Fitting a minibinder to a MerR-like DNA binding protein

How can a small protein cover a patch of leucines, prolines and other nonpolar residues when acidic side chains lie around it? Nonpolar groups benefit from leaving water, whereas carboxylates need either water or a polar partner. This site on a MerR-like DNA binding protein from Streptomyces poses that problem to a 64-residue helical minibinder.

Target sequence: MEELAAKAGITVRTLRFYRERGLIPPPRRQGRIAWYDERHLARLHTIAALLERGHTLSGIADLTAAFESGRDAGEALGLVEPTEETPVRLTPEALADHFAGEVTPENLAAALDLGYLAVDGEEIVHISRRLLDVSAALVREGIPLAAVLAAGREVRAHADALARLFVDLLHAHAHASDQDLSRLRPLAKHVVEAELSLAMDRRLAEGPDGS

Starting binder: PSPRERAVERMEKHFKLLRVLQPRDPELADELLELLRETYREMGYAEEFERFAEAYERRVAAAQ

Backbone model:
Amino acid sequence: MEELAAKAGITVRTLRFYRERGLIPPPRRQGRIAWYDERHLARLHTIAALLERGHTLSGIADLTAAFESGRDAGEALGLVEPTEETPVRLTPEALADHFAGEVTPENLAAALDLGYLAVDGEEIVHISRRLLDVSAALVREGIPLAAVLAAGREVRAHADALARLFVDLLHAHAHASDQDLSRLRPLAKHVVEAELSLAMDRRLAEGPDGS
Amino acid sequence: PSPRERAVERMEKHFKLLRVLQPRDPELADELLELLRETYREMGYAEEFERFAEAYERRVAAAQ
């Protein structure tokens, strides 16, 4: 406990208070000895960042509960915290309800390969509430789920390239402190959104047989 | 990780899903298993796949 509190820049009293409020996961125990690891330190850094942004401890507890549900999925997917996405726990039945009979072997395999789904115990975990909701909405509009997933794979490839571009830009022209990334990351996303909007306008102006 | 290591990690995820699906929709689980068998055979990982499949099928048989 003392070492973790020192690394996080807080008192042991504060660390104990967070643990008692359920803001950090329990330690691994070996007999009477409690073991804390890098997951605990990462959580404490996240709590500190949220407090700096003006969140209350009650609000952080609500976010932490949602985040813990997704943290296990993130670990299964090999993701490094933090993430802006809110994961969702689903039964197989609830997943099927979202997609109206399009939960086929091919679509399940594609969703797993794409990293949208993972399994934790008896539950399926979707990496992102937003992606789940938008994907279901596209299917309700009549786009086959297989087409939605194929498009998602292509979007992933472009998003990866854009992420590399902006991370490289930030490293070249700014120090990548937490504050710099927090301030600059929304701006990068706004650039991408605006450019996508302009690109769609150009494509739609060309009509369906554009070259 | 190597392409083989990535394939094995992917197999582990597929078999976790199969175990959740099987008691609730055995027909879908069987169809998914066969799709995956063909997929990994085409990728050149049939031996690795069959080790996972054998363990899975024993688990299913024991649960009946």
């Amino acid at each position: 406990m003392e070492e973790l509190a020192a690394k996080a820049g807080i008192t042991v009293r504060t660390l104990r208070f967070y643990r008692e409020r359920g803001l950090i996961p329990p330690p691994r125990r070996q007999g009477r000895i409690a073991w804390y690891d890098e997951r605990h330190l990462a959580r404490l850094h996240t709590i500190a960042a949220l407090l700096e942004r003006g969140h209350t401890l009650s609000g952080i507890a609500d976010l932490t509960a949602a985040f813990e549900s997704g943290r296990d999925a993130g670990e299964a997917l090999g993701l490094v915290e933090p993430t802006e996405e809110t994961p969702v726990r689903l039964t197989p039945e609830a997943l099927a309800d979202h997609f109206a009979g399009e939960v086929t072997p091919e679509n399940l395999a594609a969703a797993l390969d794409l990293g949208y789904l993972a399994v934790d115990g008896e539950e399926i975990v979707h990496i992102s509430r937003r992606l789940l909701d938008v994907s279901a909405a596209l299917v309700r509009e009549g786009i086959p789920l297989a087409a939605v997933l194929a498009a998602g794979r292509e979007v992933r490839a472009h998003a990866d390239a854009l992420a590399r571009l902006f991370v490289d830009l930030l490293h070249a022209h700014a120090h990548a402190s937490d504050q710099d990334l927090s301030r600059l990351r929304p701006l990068a996303k706004h650039v991408v959104e605006a450019e996508l909007s302009l690109a769609m306008d150009r494509r739609l102006a060309e009509g369906p047989d554009g070259s | 990780p190597s392409p083989r290591e990535r394939a094995v990690e992917r197999m582990e995820k597929h078999f976790k899903l199969l175990r959740v699906l099987q008691p609730r929709d055995p027909e879908l689980a069987d169809e998914l298993l066969e799709l995956l068998r063909e997929t990994y055979r085409e990728m050149g990982y049939a031996e690795e796949f069959e080790r996972f499949a054998e363990a899975y099928e024993r688990r299913v048989a024991a649960a009946q």

Every structure and outcome here comes from computation, and none from measurement. Each mutant is made from the best design so far, the incumbent, and compared with it.

Binder H14, on helix 1, rests against target L112 and hydrogen-bonds to D113. Should the H14F mutant be expected to bind worse than the starting design?

Result: No, about the same, so the incumbent stays. F14 touches target A109 and L112 but cannot form the hydrogen bond. Added nonpolar contact may offset the lost polar one.

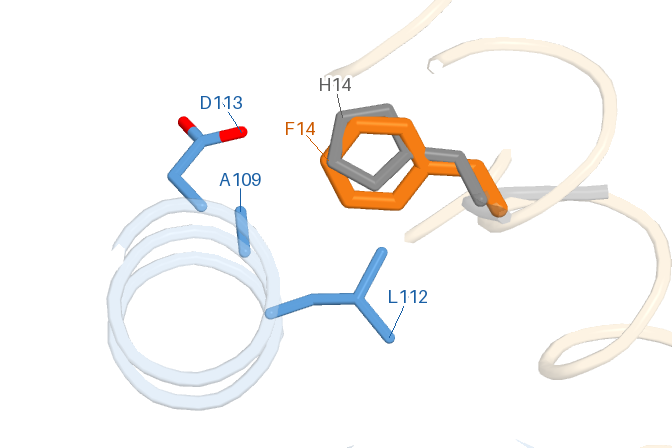
H14F beside target A109, L112 and D113, with the old side chain gray, the new one orange and target residues blue. Dashes in these pictures mark polar contacts in a single prediction; a bond that most other predictions lack is treated as absent in the text.

Binder K16 lies against target V119, while binder R24 touches P92 and forms a salt bridge with E93. Are K16V and R24Q together favourable or unfavourable for predicted binding?

Result: Unfavourable, and both are dropped. The mutant cannot be placed reliably on the target. Removing positive charge near an acidic surface is a plausible cause, but neither substitution can be blamed individually.

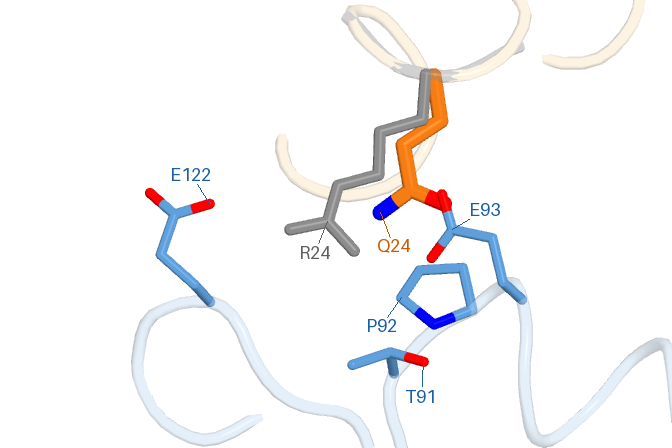
R24Q laid onto the earlier design's pose, near target T91, P92, E93 and E122.

Binder T39, on helix 2, has no steady contact with the target. Say we introduce T39R: gain, loss or no real change in modelled binding?

Result: Gain, and T39R is carried forward. R39 forms a salt bridge with target D113, and binder E31 now meets target P105. Arginine probably supplies the reach and charge that threonine lacks.

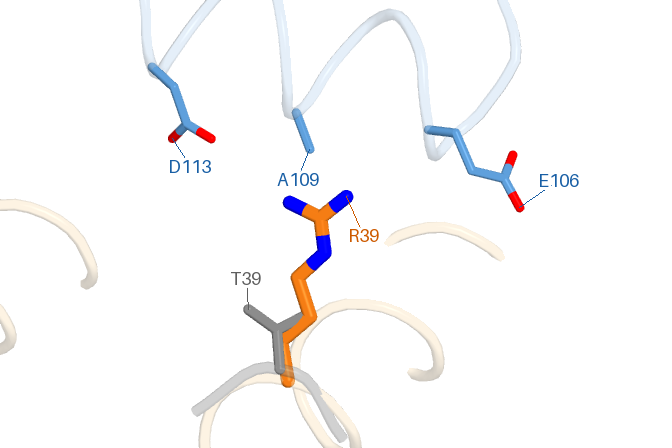
T39R with target E106, A109 and D113.

Binder R24 lies against target P92 and E93, pairing with the latter's charge. What happens to predicted affinity when R24L is introduced?

Result: It falls sharply, and R24 stays. No dependable bound arrangement emerges. Leucine is shorter and uncharged, so loss of the salt bridge is a likely contributor.

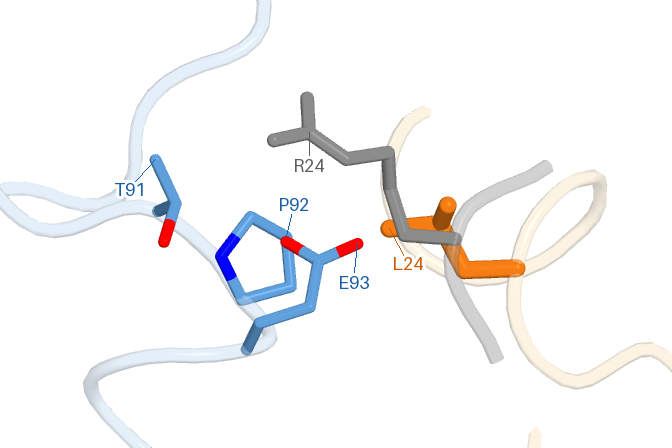
R24L with target T91, P92 and E93.

Binder R10, on helix 1, only grazes target D113 in the incumbent. Is predicted binding lost with R10Q?

Result: No, it improves, and this mutant becomes the incumbent. Q10 just brushes target L112 and D113, which hardly explains the gain. With binder R39 already paired to D113, another arginine nearby may be redundant or repel it.

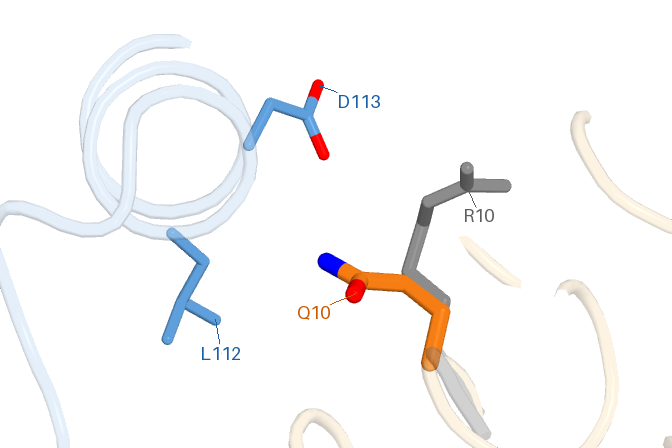
R10Q with target L112 and D113.

Binder K16, on helix 1, leans on V119 in a target strand. Should we expect the K16H mutant to bind worse than the incumbent?

Result: Yes, far worse, so K16 is kept. H16 still touches V119, and binder R19 gains a hydrogen bond to the backbone of target G121. These contacts do not account for the drop, though lysine's flexible chain may fit better than a ring.

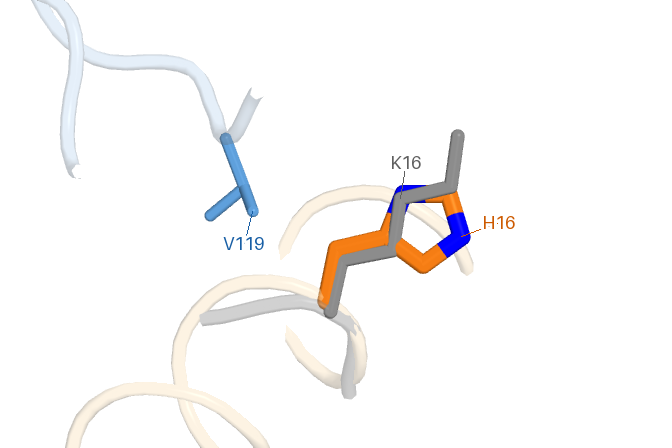
K16H with target V119.

Binder E31, on helix 2, sits against target P105. Is the charge reversal E31R favourable or unfavourable for computed binding?

Result: Neither; it looks neutral, and E31 remains. R31 touches the same proline. The contact probably depends on the carbon stem that both side chains offer, with charge mattering little.

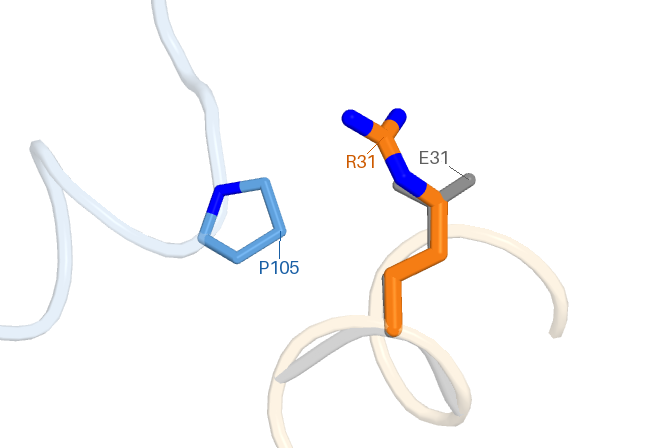
E31R with target P105.

Binder L35, on helix 2, covers P105 and E106 on a target helix. Suppose we make L35A: is the prediction a gain, a loss or no real change?

Result: A large loss, and L35 is retained. A35 makes only glancing contact with P105 and no longer reaches E106. A methyl group seems too small to fill the space that leucine occupies.

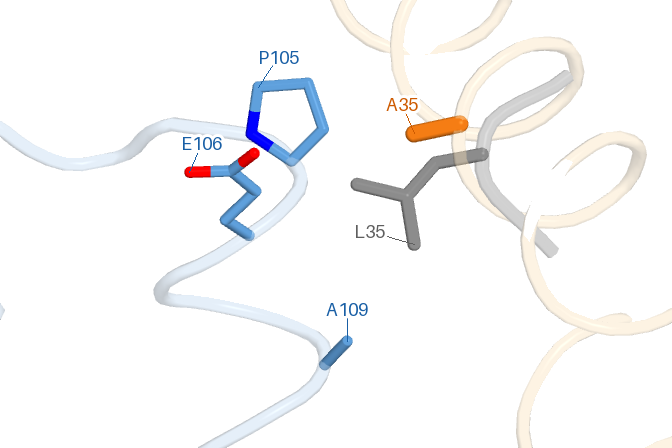
L35A with target P105, E106 and A109.

Binder L21, on helix 1, contacts target P92. What happens to modelled affinity with L21Y?

Result: It rises, and Y21 joins the incumbent. Tyrosine keeps P92 and also reaches target L108 and I124, suggesting that its ring fills a nonpolar recess more completely. Elsewhere, binder H14 picks up target A109 and a hydrogen bond to D113, while binder L28 loses target T104.

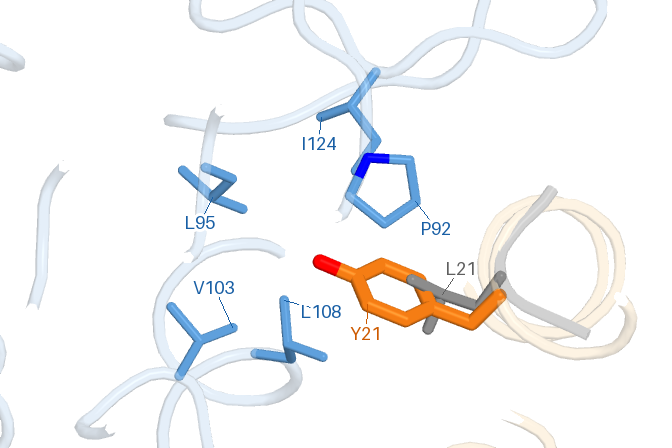
L21Y with target P92, L95, V103, L108 and I124.

Binder L32, on helix 2, presses against target P105. Is computed binding lost with L32V?

Result: Yes, it declines steeply, so L32 stays. V32 still meets P105, while target L112 gains contact with binder L17 and loses it with binder K13. The shorter valine, branched next to the backbone, may change how the helices sit, though the contacts leave the cause uncertain.

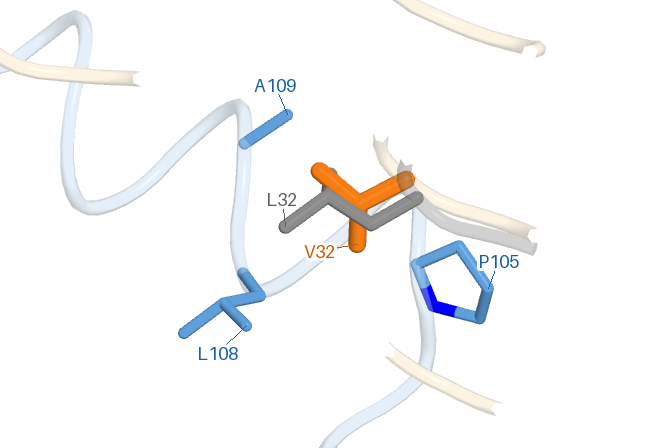
L32V with target P105, L108 and A109.

In the incumbent that now carries Q10 and Y21, binder R24 still touches target P92 and pairs with E93. Should R24L be expected to weaken binding in this setting?

Result: Yes, the mutant fares worse than the incumbent and is set aside. L24 keeps the P92 contact without the salt bridge. Nonpolar contact alone appears insufficient at this position.

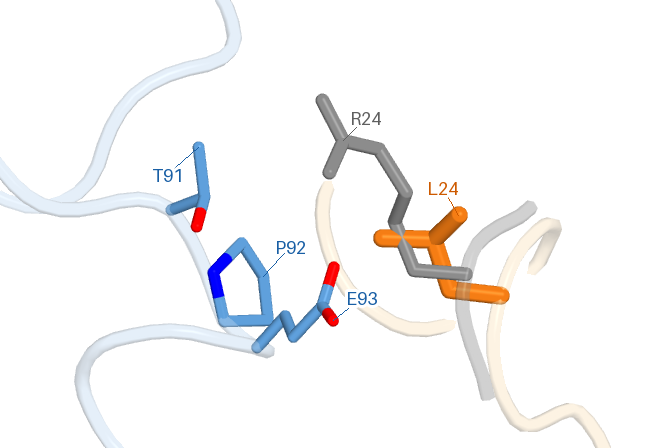
R24L with target T91, P92 and E93.

Binder V20 nestles among target P92, V119 and E122, and binder R39 pairs with target D113. Is the combination of V20R and R39Y favourable or unfavourable for predicted binding?

Result: Strongly unfavourable, and neither is kept. The modelling finds no convincing placement. Arginine may crowd the largely nonpolar surroundings of position 20, and tyrosine cannot form the D113 salt bridge, but their effects cannot be separated here.

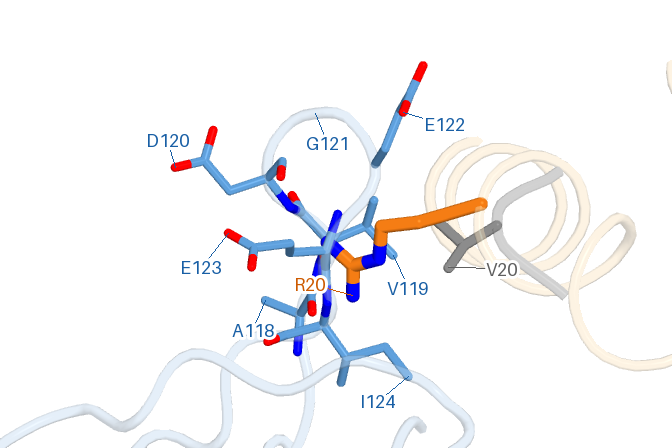
V20R laid onto the earlier design's pose, beside target residues A118 through I124.

Binder H14 touches target A109 and L112 and hydrogen-bonds to D113, while binder V20 meets target P92, V119 and E122. Say we combine H14F and V20L: gain, loss or no real change in expected binding?

Result: Gain, and both are carried forward. F14 keeps A109 and L112 without the hydrogen bond, and L20 adds target I124 to valine's contacts. Binder L17 trades I124 for L112, and binder R24 gains a salt bridge with target E122. Fuller nonpolar packing may be the reason. H14F alone looks neutral in the starting design, but V20L is untested alone, so the credit belongs to the pair.

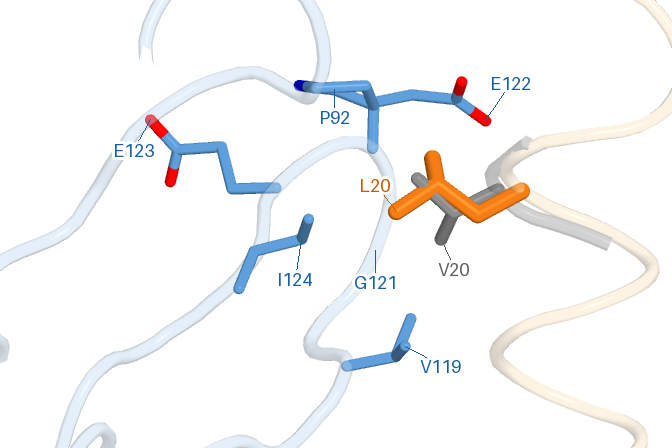
V20L with target P92, V119, G121, E122, E123 and I124.

Binder L32 still rests on target P105. What happens to predicted affinity when L32I replaces it with its isomer?

Result: It falls a long way, and the incumbent stands. The mutant has no trustworthy bound pose. Isoleucine matches leucine in size but shares valine's branching at the beta carbon, so the two substitutions together suggest that shape matters here.

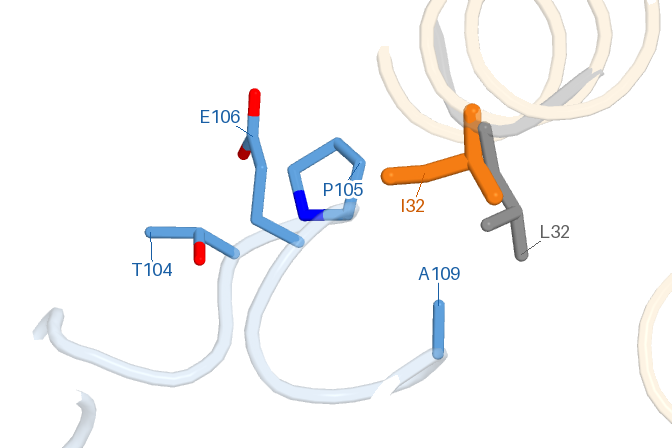
L32I laid onto the earlier design's pose, near target T104, P105, E106 and A109.

Binder R39 holds its salt bridge with target D113. Is modelled binding lost with R39V?

Result: Yes, it declines greatly, and R39 is kept. The mutant's position on the target is uncertain. Like the original threonine, valine is short and uncharged, which supports the inference that reaching D113 with a positive charge is valuable.

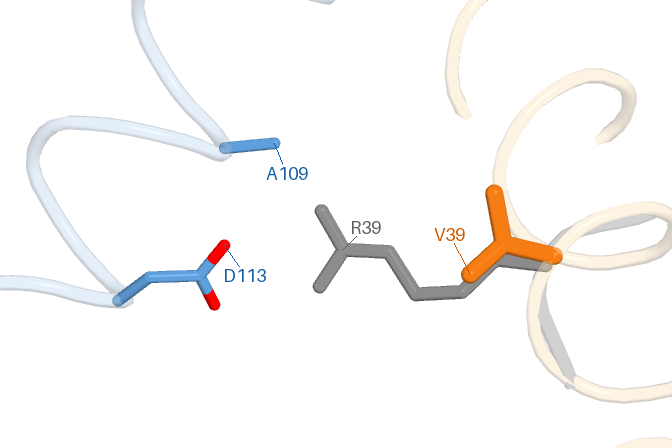
R39V laid onto the earlier design's pose, near target A109 and D113.

The best design overall carries R10Q, H14F, V20L, L21Y and T39R. It is predicted to bind far better than the starting design, and its interface is modelled with confidence.

Final binder: PSPRERAVEQMEKFFKLLRLYQPRDPELADELLELLRERYREMGYAEEFERFAEAYERRVAAAQ

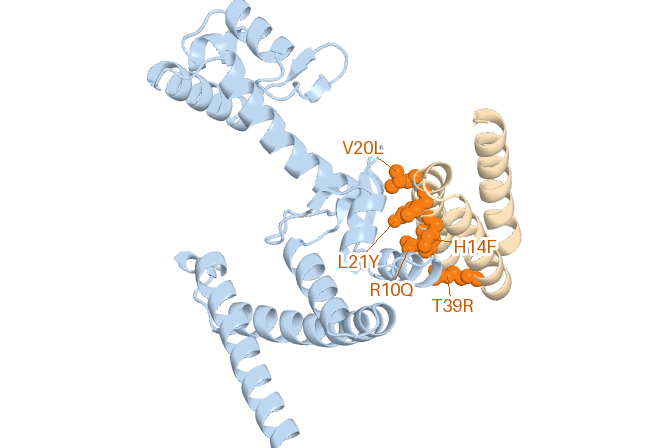
The final complex, with the target pale blue, the binder pale orange and side chains that differ from the start as orange spheres.

For this target, the predictions favor a well-filled nonpolar centre. On binder helix 1, F14, L17, L20 and Y21 together cover target P92, L108, A109, L112, V119 and I124. Tyrosine is preferred to leucine at 21, and leucine at 20 is favored in company with phenylalanine at 14. On helix 2, binder L28, L32 and L35 gather around target P105, with leucine preferred to the alternatives tried at 32 and 35.

Around that centre, the predictions favor long, positive side chains placed where they reach an acid: binder R24 for target E93 and E122, and binder R39 for target D113. Positive charge does not help everywhere. Binder position 31 accepts either charge, and position 10 does better with glutamine, which in the final model hydrogen-bonds to target D113 and the backbone of L112. The binder substitutions to avoid are uncharged residues at 24 or 39, histidine at 16, beta-branched residues at 32 and alanine at 35.